Building an antibody Fv against a phage tail assembly chaperone protein

Let us start with the chemical problem. Our target is a phage tail assembly chaperone protein from an uncultured Caudovirales phage, and the site in question joins two unlike surfaces. One is made of strands, rich in small polar residues such as Ser35, Ser38 and Thr39, with the larger His22, Ile36 and Tyr37 among them. The other is helical, where Thr72, Ala76, Leu77 and Gln80 offer a mix of greasy and polar groups. A binder has to satisfy both at once.

The target sequence: MITWKITQCDRLTADGFITTAHWTATAVDENYVASIYSTCSFAEGVLSIPYDEVTEQDVLNWCWASGVDKDTTESALAAQIELQKNPVQATGVPWSN

The binder is an antibody Fv, with one heavy and one light variable domain. I number each chain straight through from its first residue.

The starting sequence: VH: EVQLVESGGGLVQPGGSLRLSCAASEFTFSNYYMSWVRQAPGKGLEWVSVIDRDGTTYYADSVKGRFTISRDNSKNTLYLQMNSLRAEDTGVYYCAREYSNGLDYWGQGTLVTVSS VL: DIQMTQSPSSLSASVGDRVTITCQASQDVLKYLNWYQQKPGKAPKLLIFDANKLQTGVPSRFSASGSGTDFTFTISSLQPEDIATYYCHQSFSVYETFGQGTRLEIK

A model of the two together, with the target as the first chain:
Amino acid sequence: MITWKITQCDRLTADGFITTAHWTATAVDENYVASIYSTCSFAEGVLSIPYDEVTEQDVLNWCWASGVDKDTTESALAAQIELQKNPVQATGVPWSN
Amino acid sequence: EVQLVESGGGLVQPGGSLRLSCAASEFTFSNYYMSWVRQAPGKGLEWVSVIDRDGTTYYADSVKGRFTISRDNSKNTLYLQMNSLRAEDTGVYYCAREYSNGLDYWGQGTLVTVSS
Amino acid sequence: DIQMTQSPSSLSASVGDRVTITCQASQDVLKYLNWYQQKPGKAPKLLIFDANKLQTGVPSRFSASGSGTDFTFTISSLQPEDIATYYCHQSFSVYETFGQGTRLEIK
Repeated sequence: MITWKITQCDRLTADGFITTAHWTATAVDENYVASIYSTCSFAEGVLSIPYDEVTEQDVLNWCWASGVDKDTTESALAAQIELQKNPVQATGVPWSN
Repeated sequence: EVQLVESGGGLVQPGGSLRLSCAASEFTFSNYYMSWVRQAPGKGLEWVSVIDRDGTTYYADSVKGRFTISRDNSKNTLYLQMNSLRAEDTGVYYCAREYSNGLDYWGQGTLVTVSS
Repeated sequence: DIQMTQSPSSLSASVGDRVTITCQASQDVLKYLNWYQQKPGKAPKLLIFDANKLQTGVPSRFSASGSGTDFTFTISSLQPEDIATYYCHQSFSVYETFGQGTRLEIK
């Protein structure tokens, strides 16, 4: 299951235009967790929604339309979970306590 | 301007413990992921640990079970409790802030020397 | 862990030269690849994040490109103050990793 969140919006104080959204995407499977935190910037423009009326889903939709590839990100998170479950490399020494 | 100041480094024997602190100022500390990165003398950078905004923690395999990252948002302070120290833990420990997937501000570092 | 391999490990160039450093990830990191400069005795400084985005205040002679597993960092015209060690860093996974570094010297 992959959960997307908007954790912060940076805005212009003059009109409330959101210039940058901070987002996370987290995959959880049993005790295995894969998570990514990044930002998405928006080009200058006129807001169609007043800042006080913007929802989390609105901002996520804008991120997904503005260069954050939802499907690729979710596939990469799932692959990271699979590597945690079935690692192909390990480190250590056979004589450690 | 963002400031990160590490403290708590020093000389310690193998098996010993140290607690590092990182005092943060000039930004809203609670809004940011915070990381520890170390560098052995003459060597490259090694990521150690990260703590997210909600207190969830992640560790490099080399320190898992021995080190504990924590934060106190009321004091704008990041911590690294280091237990069962080994010679290979010797190095400069940097506190860093994560922004847009990069570590955009770093402290000056604090030296940890583990030597018998 | 995602292994990050930089090439070359060291390099010498003259002022004004174009310098290229590469970084290869052991698995797909999308565009979540960052570049740092570390001068002797100093903390690292973020130069580039998200594979190709210049951090504020970083000179335009620095650039980078790539996605997936293969990334390139370029200094278009080397300056004397660019003597440093350069690191790539993947932050796609919460288990972050750095390349081993590239030491850059001026001839």

Everything here is computed, not measured: the structures are predicted, and each design is judged on how good its predicted interface looks. For the starting design, the modelled placement on the target is too uncertain to assign contacts. Each design is built on the parent, which is replaced only when a design is predicted to bind better.

1. We begin with two mutations together, heavy p.Tyr58Leu in the second heavy loop and light p.Leu30His in the first light loop. Judged against the parent, the pair confers diminished predicted binding to the target. The parent stays. Neither the old nor the new residues have a reliable modelled contact, and the pairing hides which one matters. Chemically, we lose an aromatic ring on one chain and a greasy side chain on the other.

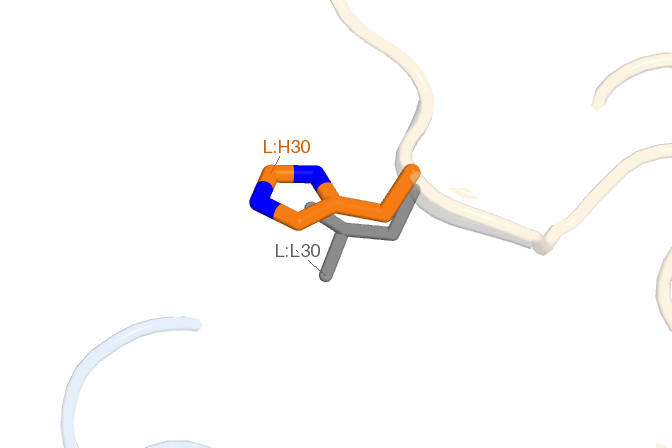
Light p.Leu30His, with the old side chain gray and the new one orange, the old binder being laid onto the new pose; no target residue is close enough to be drawn. Only one of the repeated predictions is pictured each time, with dashes for its possible hydrogen bonds; the description keeps to bonds found in a majority of the models.

2. Next is heavy p.Tyr33Phe, in the first heavy loop. Of the two, the parent and the Phe33 variant, the better predicted binder is the parent, which we keep. This mutation removes a single hydroxyl and leaves the ring. With no dependable contacts on either side of the change, the models cannot tell us what that hydroxyl does.

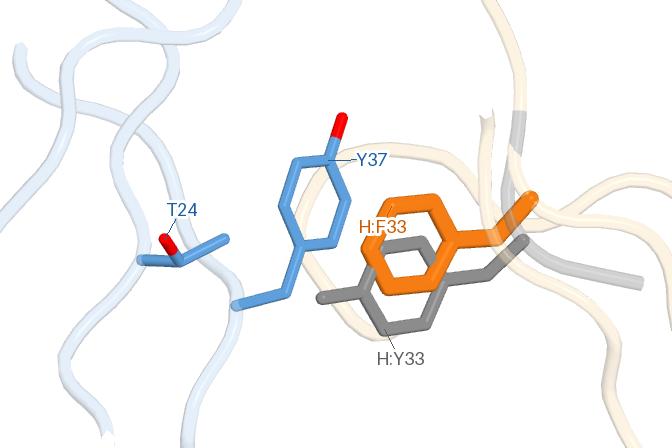
Heavy p.Tyr33Phe, shown with target residues Thr24 and Tyr37.

3. Now heavy p.Tyr33Gly/p.Asn101Tyr, which strips a side chain from the first heavy loop and puts a large aromatic into the third. This variant, set against the parent, is predicted to be a weaker binder of the target, and neither mutation is carried forward. Perhaps the aromatic gained at 101 does not make up for the one lost at 33, but no contact is settled enough to show it, and the two effects cannot be separated.

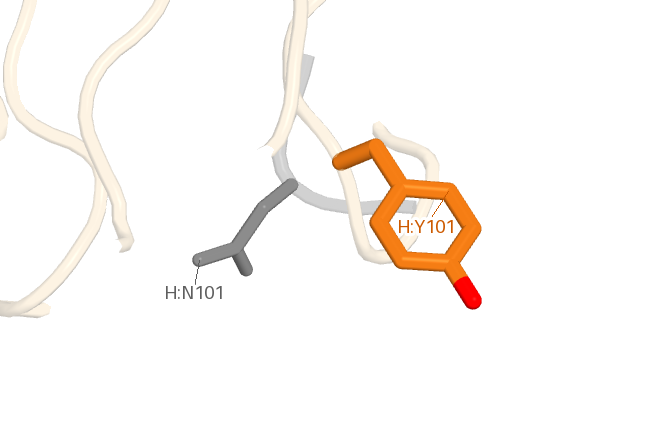
Heavy p.Asn101Tyr, with the old binder laid onto the new pose; no target residue is close enough to be drawn.

4. Heavy p.Glu98Ser sits at the start of the third heavy loop. Carrying it, the binder is, in relation to the parent, essentially unchanged in predicted binding, so the parent stays with Glu98. The mutation swaps a negative charge for a small neutral group. Neither residue has a firm modelled contact, and the likely inference is that shedding the charge is not enough by itself to help.

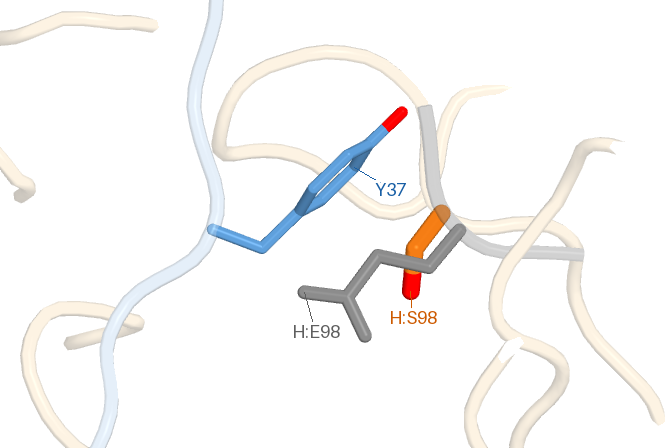
Heavy p.Glu98Ser, shown with target residue Tyr37.

5. Over to the light chain, with p.Tyr32Met in its first loop. Judged against the parent, it confers diminished predicted binding to the target, and Tyr32 is retained. Methionine is greasy and flexible, but it has neither the ring nor the hydroxyl of tyrosine. One of those probably matters, though without a trustworthy placement we cannot say which.

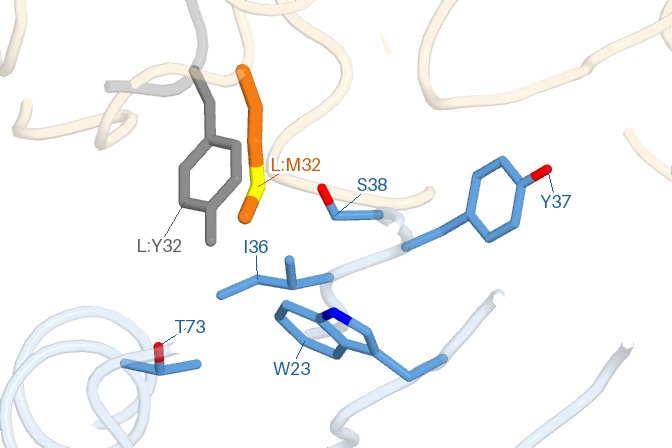
Light p.Tyr32Met, shown with target residues Trp23, Ile36, Tyr37, Ser38 and Thr73.

6. Light p.Tyr32Phe asks a finer question at the same position. Of the two, the parent and the Phe32 variant, the better predicted binder is again the parent, and it goes on unaltered. Here the ring is kept and only the hydroxyl goes. So the ring alone does not seem to be enough, and the polar end of Tyr32 probably contributes, although no modelled contact confirms it.

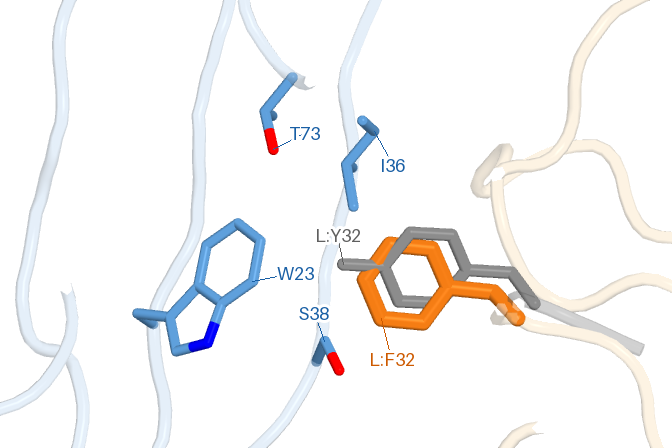
Light p.Tyr32Phe, shown with target residues Trp23, Ile36, Ser38 and Thr73.

7. Light p.Leu30Tyr/p.Phe92Tyr changes the first and third light loops together. The double variant, set against the parent, is predicted to be a weaker binder of the target, and both positions keep their original residues. Each mutation adds a hydroxyl, and the one at 30 adds bulk as well. Either could be unwelcome beside a greasy surface, but the contacts are unresolved and the blame cannot be divided.

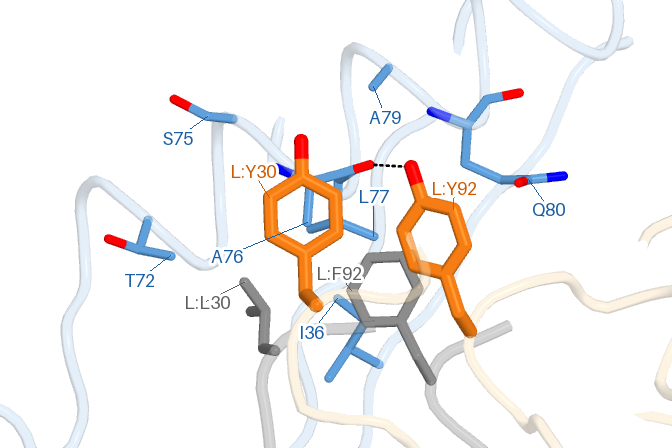
Light p.Leu30Tyr and p.Phe92Tyr, shown with target residues Ile36, Thr72, Ser75, Ala76, Leu77, Ala79 and Gln80.

8. Heavy p.Asn31Ile is in the first heavy loop. Carrying it, the binder is, in relation to the parent, about the same in predicted binding, so Asn31 remains. What is interesting is that Ile31 does acquire a modelled contact, lying against Gln8 of the target, where Asn31 had none we could trust. A greasy side chain against a polar glutamine is probably a modest match, which would fit the lack of gain.

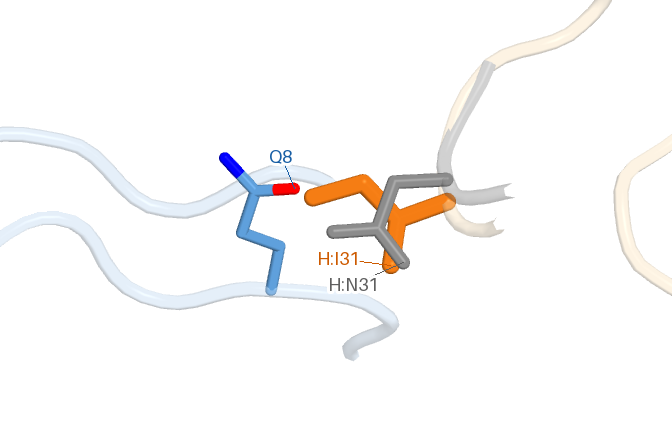
Heavy p.Asn31Ile, shown with target residue Gln8.

9. We return to the first heavy loop with heavy p.Tyr33Leu. Judged against the parent, it confers no real change in predicted binding to the target, and the parent keeps Tyr33. This is a puzzle: leucine lacks both ring and hydroxyl, yet it holds level where phenylalanine falls behind. The contacts are too uncertain to explain that, so a simple rule about the ring or the hydroxyl does not hold here.

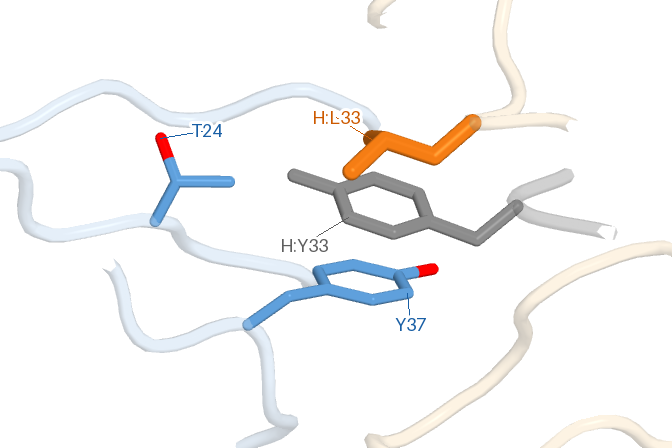
Heavy p.Tyr33Leu, shown with target residues Thr24 and Tyr37.

10. Light p.Leu30Asn is a single mutation in the first light loop. Of the two, the parent and the Asn30 variant, the better predicted binder is the parent, which carries on. Leucine and asparagine are similar in size, so the main change is from greasy to polar. The inference is that this spot prefers a greasy side chain, though no reliable contact is there to show it.

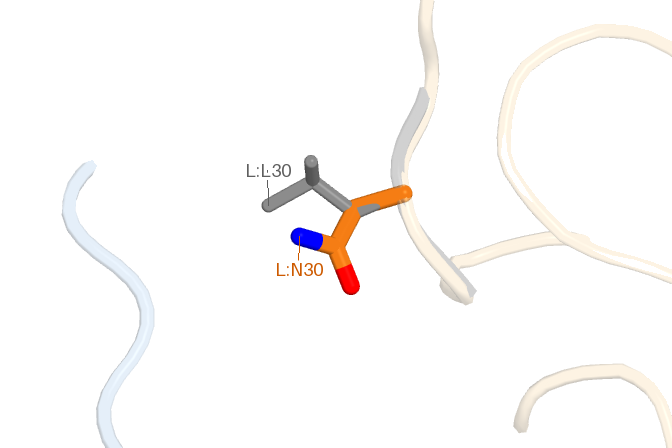
Light p.Leu30Asn, with the old binder laid onto the new pose; no target residue is close enough to be drawn.

11. Heavy p.Tyr99Gly empties a position in the third heavy loop. The Gly99 variant, set against the parent, is predicted to be a weaker binder of the target, and Tyr99 stays. Glycine has no side chain to offer, so a large aromatic surface disappears. That loss is the likely reason, even though the parent's own contacts here remain undefined.

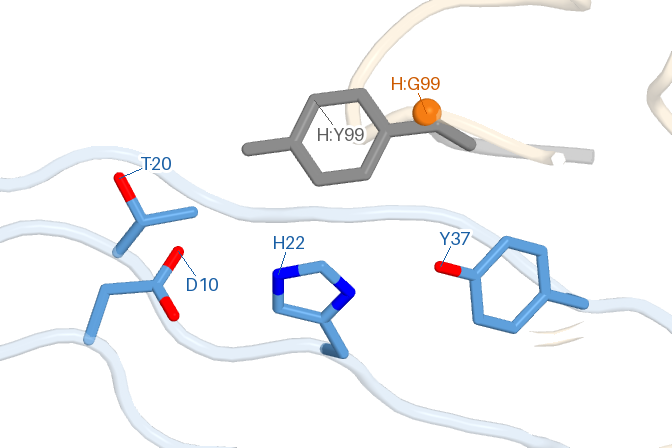
Heavy p.Tyr99Gly, shown with target residues Asp10, Thr20, His22 and Tyr37.

12. Heavy p.Tyr58Trp comes together with light p.Ser93Asn, in the third light loop. Carrying both, the binder is, in relation to the parent, impaired in predicted binding, and neither is adopted. Both replacements are bulkier than the originals, which may be hard to accommodate. The models place neither residue firmly, before or after, and we cannot tell which one costs more.

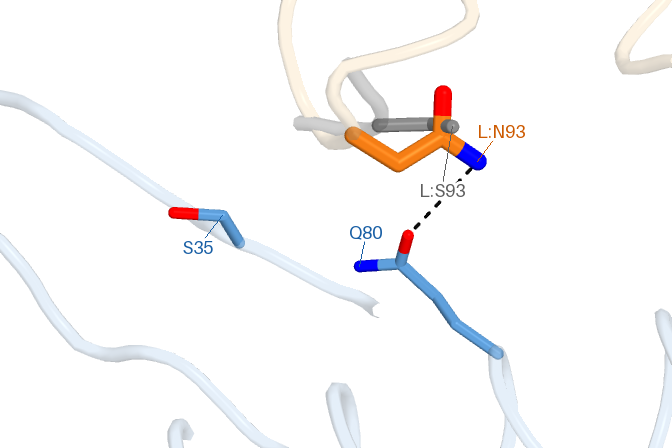
Light p.Ser93Asn, shown with target residues Ser35 and Gln80.

13. Light p.Tyr95Ser is also in the third light loop. Judged against the parent, it confers diminished predicted binding to the target, and Tyr95 is kept. A large aromatic side chain gives way to a small polar one. Losing that bulk may weaken the loop or its surroundings, but no settled contact says how.

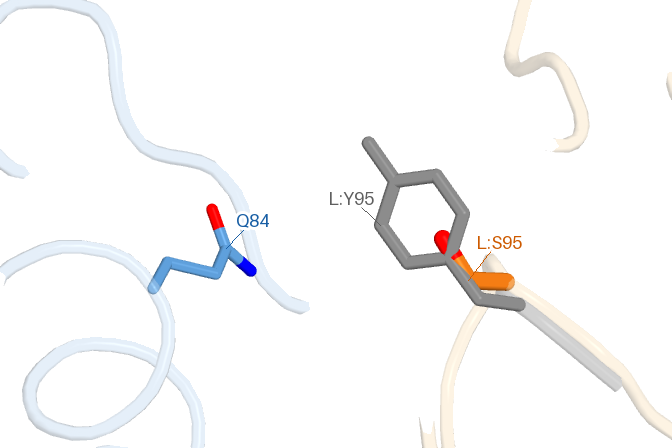
Light p.Tyr95Ser, shown with target residue Gln84.

14. Heavy p.Glu98Lys revisits the start of the third heavy loop. Of the two, the parent and the Lys98 variant, the better predicted binder is the variant, by a large margin, and it becomes the new parent. The mutation turns a negative charge into a positive one on a longer chain. Glu98 had no dependable contact, whereas Lys98 is modelled lying against Tyr37 of the target. Since serine at 98 brought nothing, the benefit probably comes from what lysine adds, not just from removing glutamate.

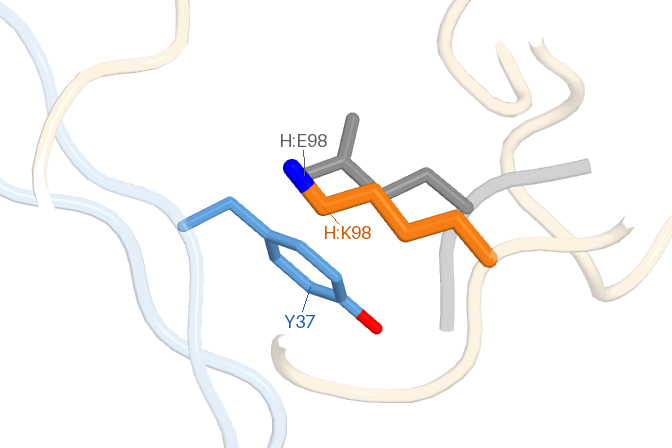
Heavy p.Glu98Lys, shown with target residue Tyr37.

15. On that parent comes heavy p.Gly102Pro, further along the same loop. The Pro102 variant, set against the parent, is predicted to be a stronger binder of the target, a plain gain, and Pro102 is carried forward. Neither glycine nor proline has a lasting contact with the target. Instead, the neighbouring heavy Asn101 now rests against Ser38. Proline is far less flexible than glycine, so the likely inference is an indirect effect, through a steadier loop.

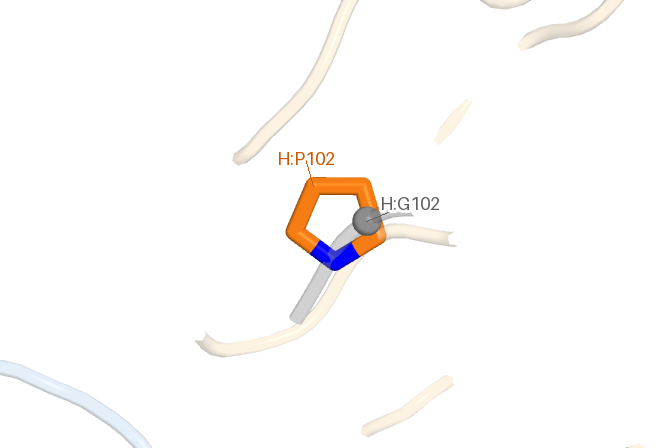
Heavy p.Gly102Pro; no target residue is close enough to be drawn.

16. Heavy p.Asn101Asp is joined by light p.Glu96Met, at the end of the third light loop. Carrying both, the binder is, in relation to the parent, improved in predicted binding, again plainly, and both are kept. Yet the contacts do not explain it. Asn101 hydrogen-bonds to Ser38 and to the backbone of Tyr37, and also packs against Ser38; Asp101 keeps only the hydrogen bond to Ser38. Heavy Ser100 loses its own bond to Ser38, while light Gln27 gains one to the backbone of Ala76. Residue 96 has no steady contact either way, so the credit stays shared.

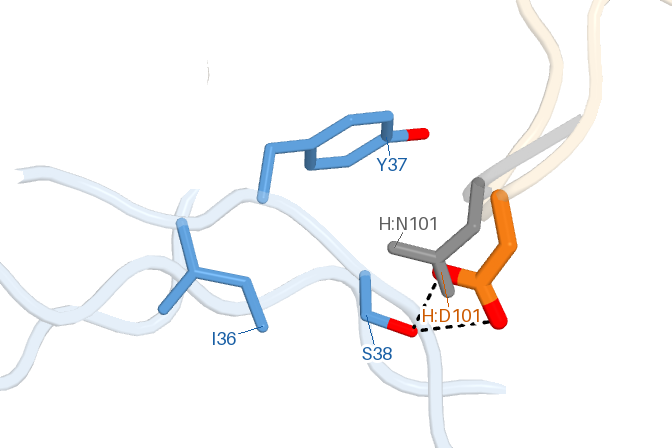
Heavy p.Asn101Asp, shown with target residues Ile36, Tyr37 and Ser38.

17. Heavy p.Tyr99Thr returns to the middle of the third heavy loop. Judged against the parent, it confers greatly diminished predicted binding to the target, so Tyr99 stays. Tyr99 packs against His22, while Thr99 manages only a slight touch on Tyr37. Heavy Ser100 loses hydrogen bonds to Tyr37 and to the backbone of Thr39, and light Val94 leaves Ile36. New contacts, from heavy Arg53 to Gln8 and from light Tyr32 to Ser38, do not compensate. Threonine is probably too small to replace the aromatic ring.

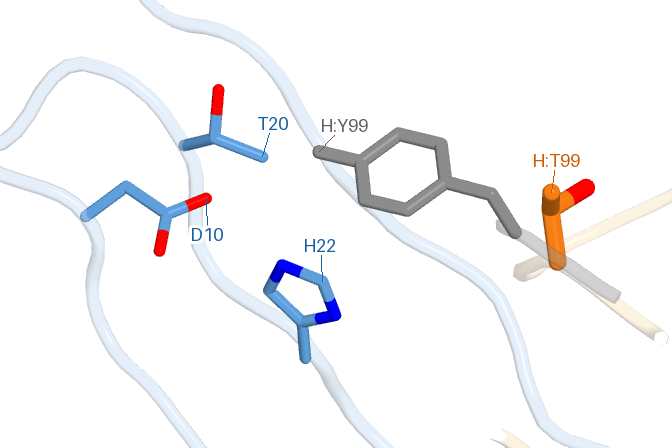
Heavy p.Tyr99Thr, shown with target residues Asp10, Thr20 and His22.

The best design overall is therefore the one from paragraph 16, carrying heavy p.Glu98Lys/p.Asn101Asp/p.Gly102Pro and light p.Glu96Met. It is predicted to bind far better than the starting design, and its modelled interface is now confident.

The final sequence: VH: EVQLVESGGGLVQPGGSLRLSCAASEFTFSNYYMSWVRQAPGKGLEWVSVIDRDGTTYYADSVKGRFTISRDNSKNTLYLQMNSLRAEDTGVYYCARKYSDPLDYWGQGTLVTVSS VL: DIQMTQSPSSLSASVGDRVTITCQASQDVLKYLNWYQQKPGKAPKLLIFDANKLQTGVPSRFSASGSGTDFTFTISSLQPEDIATYYCHQSFSVYMTFGQGTRLEIK

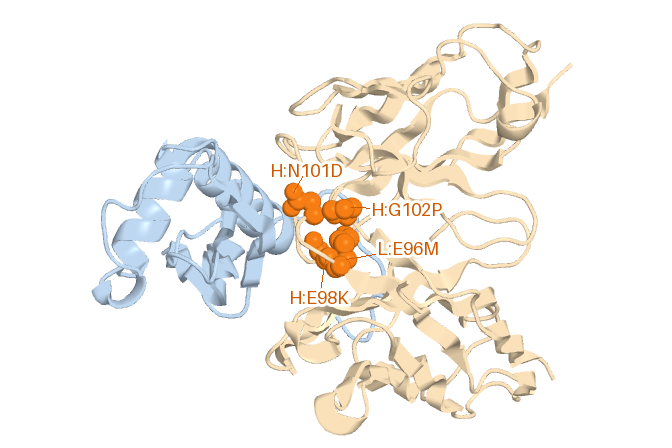
The whole final complex, with the target pale blue, the binder pale orange, and the side chains that differ from the start as orange spheres.

So what does this target want from a binder, as far as the predictions go? On the strands, they favor a third heavy loop with a large aromatic at 99 to cover His22, since both glycine and threonine do worse there. Beside it, Ser100 bonds to Tyr37 and Thr39, and Asp101 to Ser38. Lysine is favored at 98 over glutamate or serine, although its contact with Tyr37 is not among the final design's main ones. Proline suits 102, probably by steadying the loop. Aspartate at 101 and methionine at light 96 come as a pair, so their separate worth is open.

Elsewhere on the heavy chain, Arg53 hydrogen-bonds to Thr7 and His22, but it is never varied. Tyr33 packs against Tyr37, and the safe choice is to keep it, even if leucine comes out level.

Towards the helix, the light chain should stay greasy where it meets greasy surface. Leu30 rests on Thr72, and asparagine there is predicted to be worse. Phe92 covers Ile36, Ala76 and Leu77; its one replacement, made alongside a change at 30, does worse. Tyr32 sits on Ile36 and seems to need both ring and hydroxyl. Small polar groups help at the edges, with Ser93 bonding to Gln80 and Gln27 to the backbone of Ala76.

What to avoid, then, is shrinking heavy Tyr99, making light Leu30 polar, or trimming light Tyr32 or Tyr95. Be wary, too, of changing heavy Tyr58 or light Ser93, though those were only tested in combination. All of this is what the predictions favor; whether any of these designs binds is still unknown.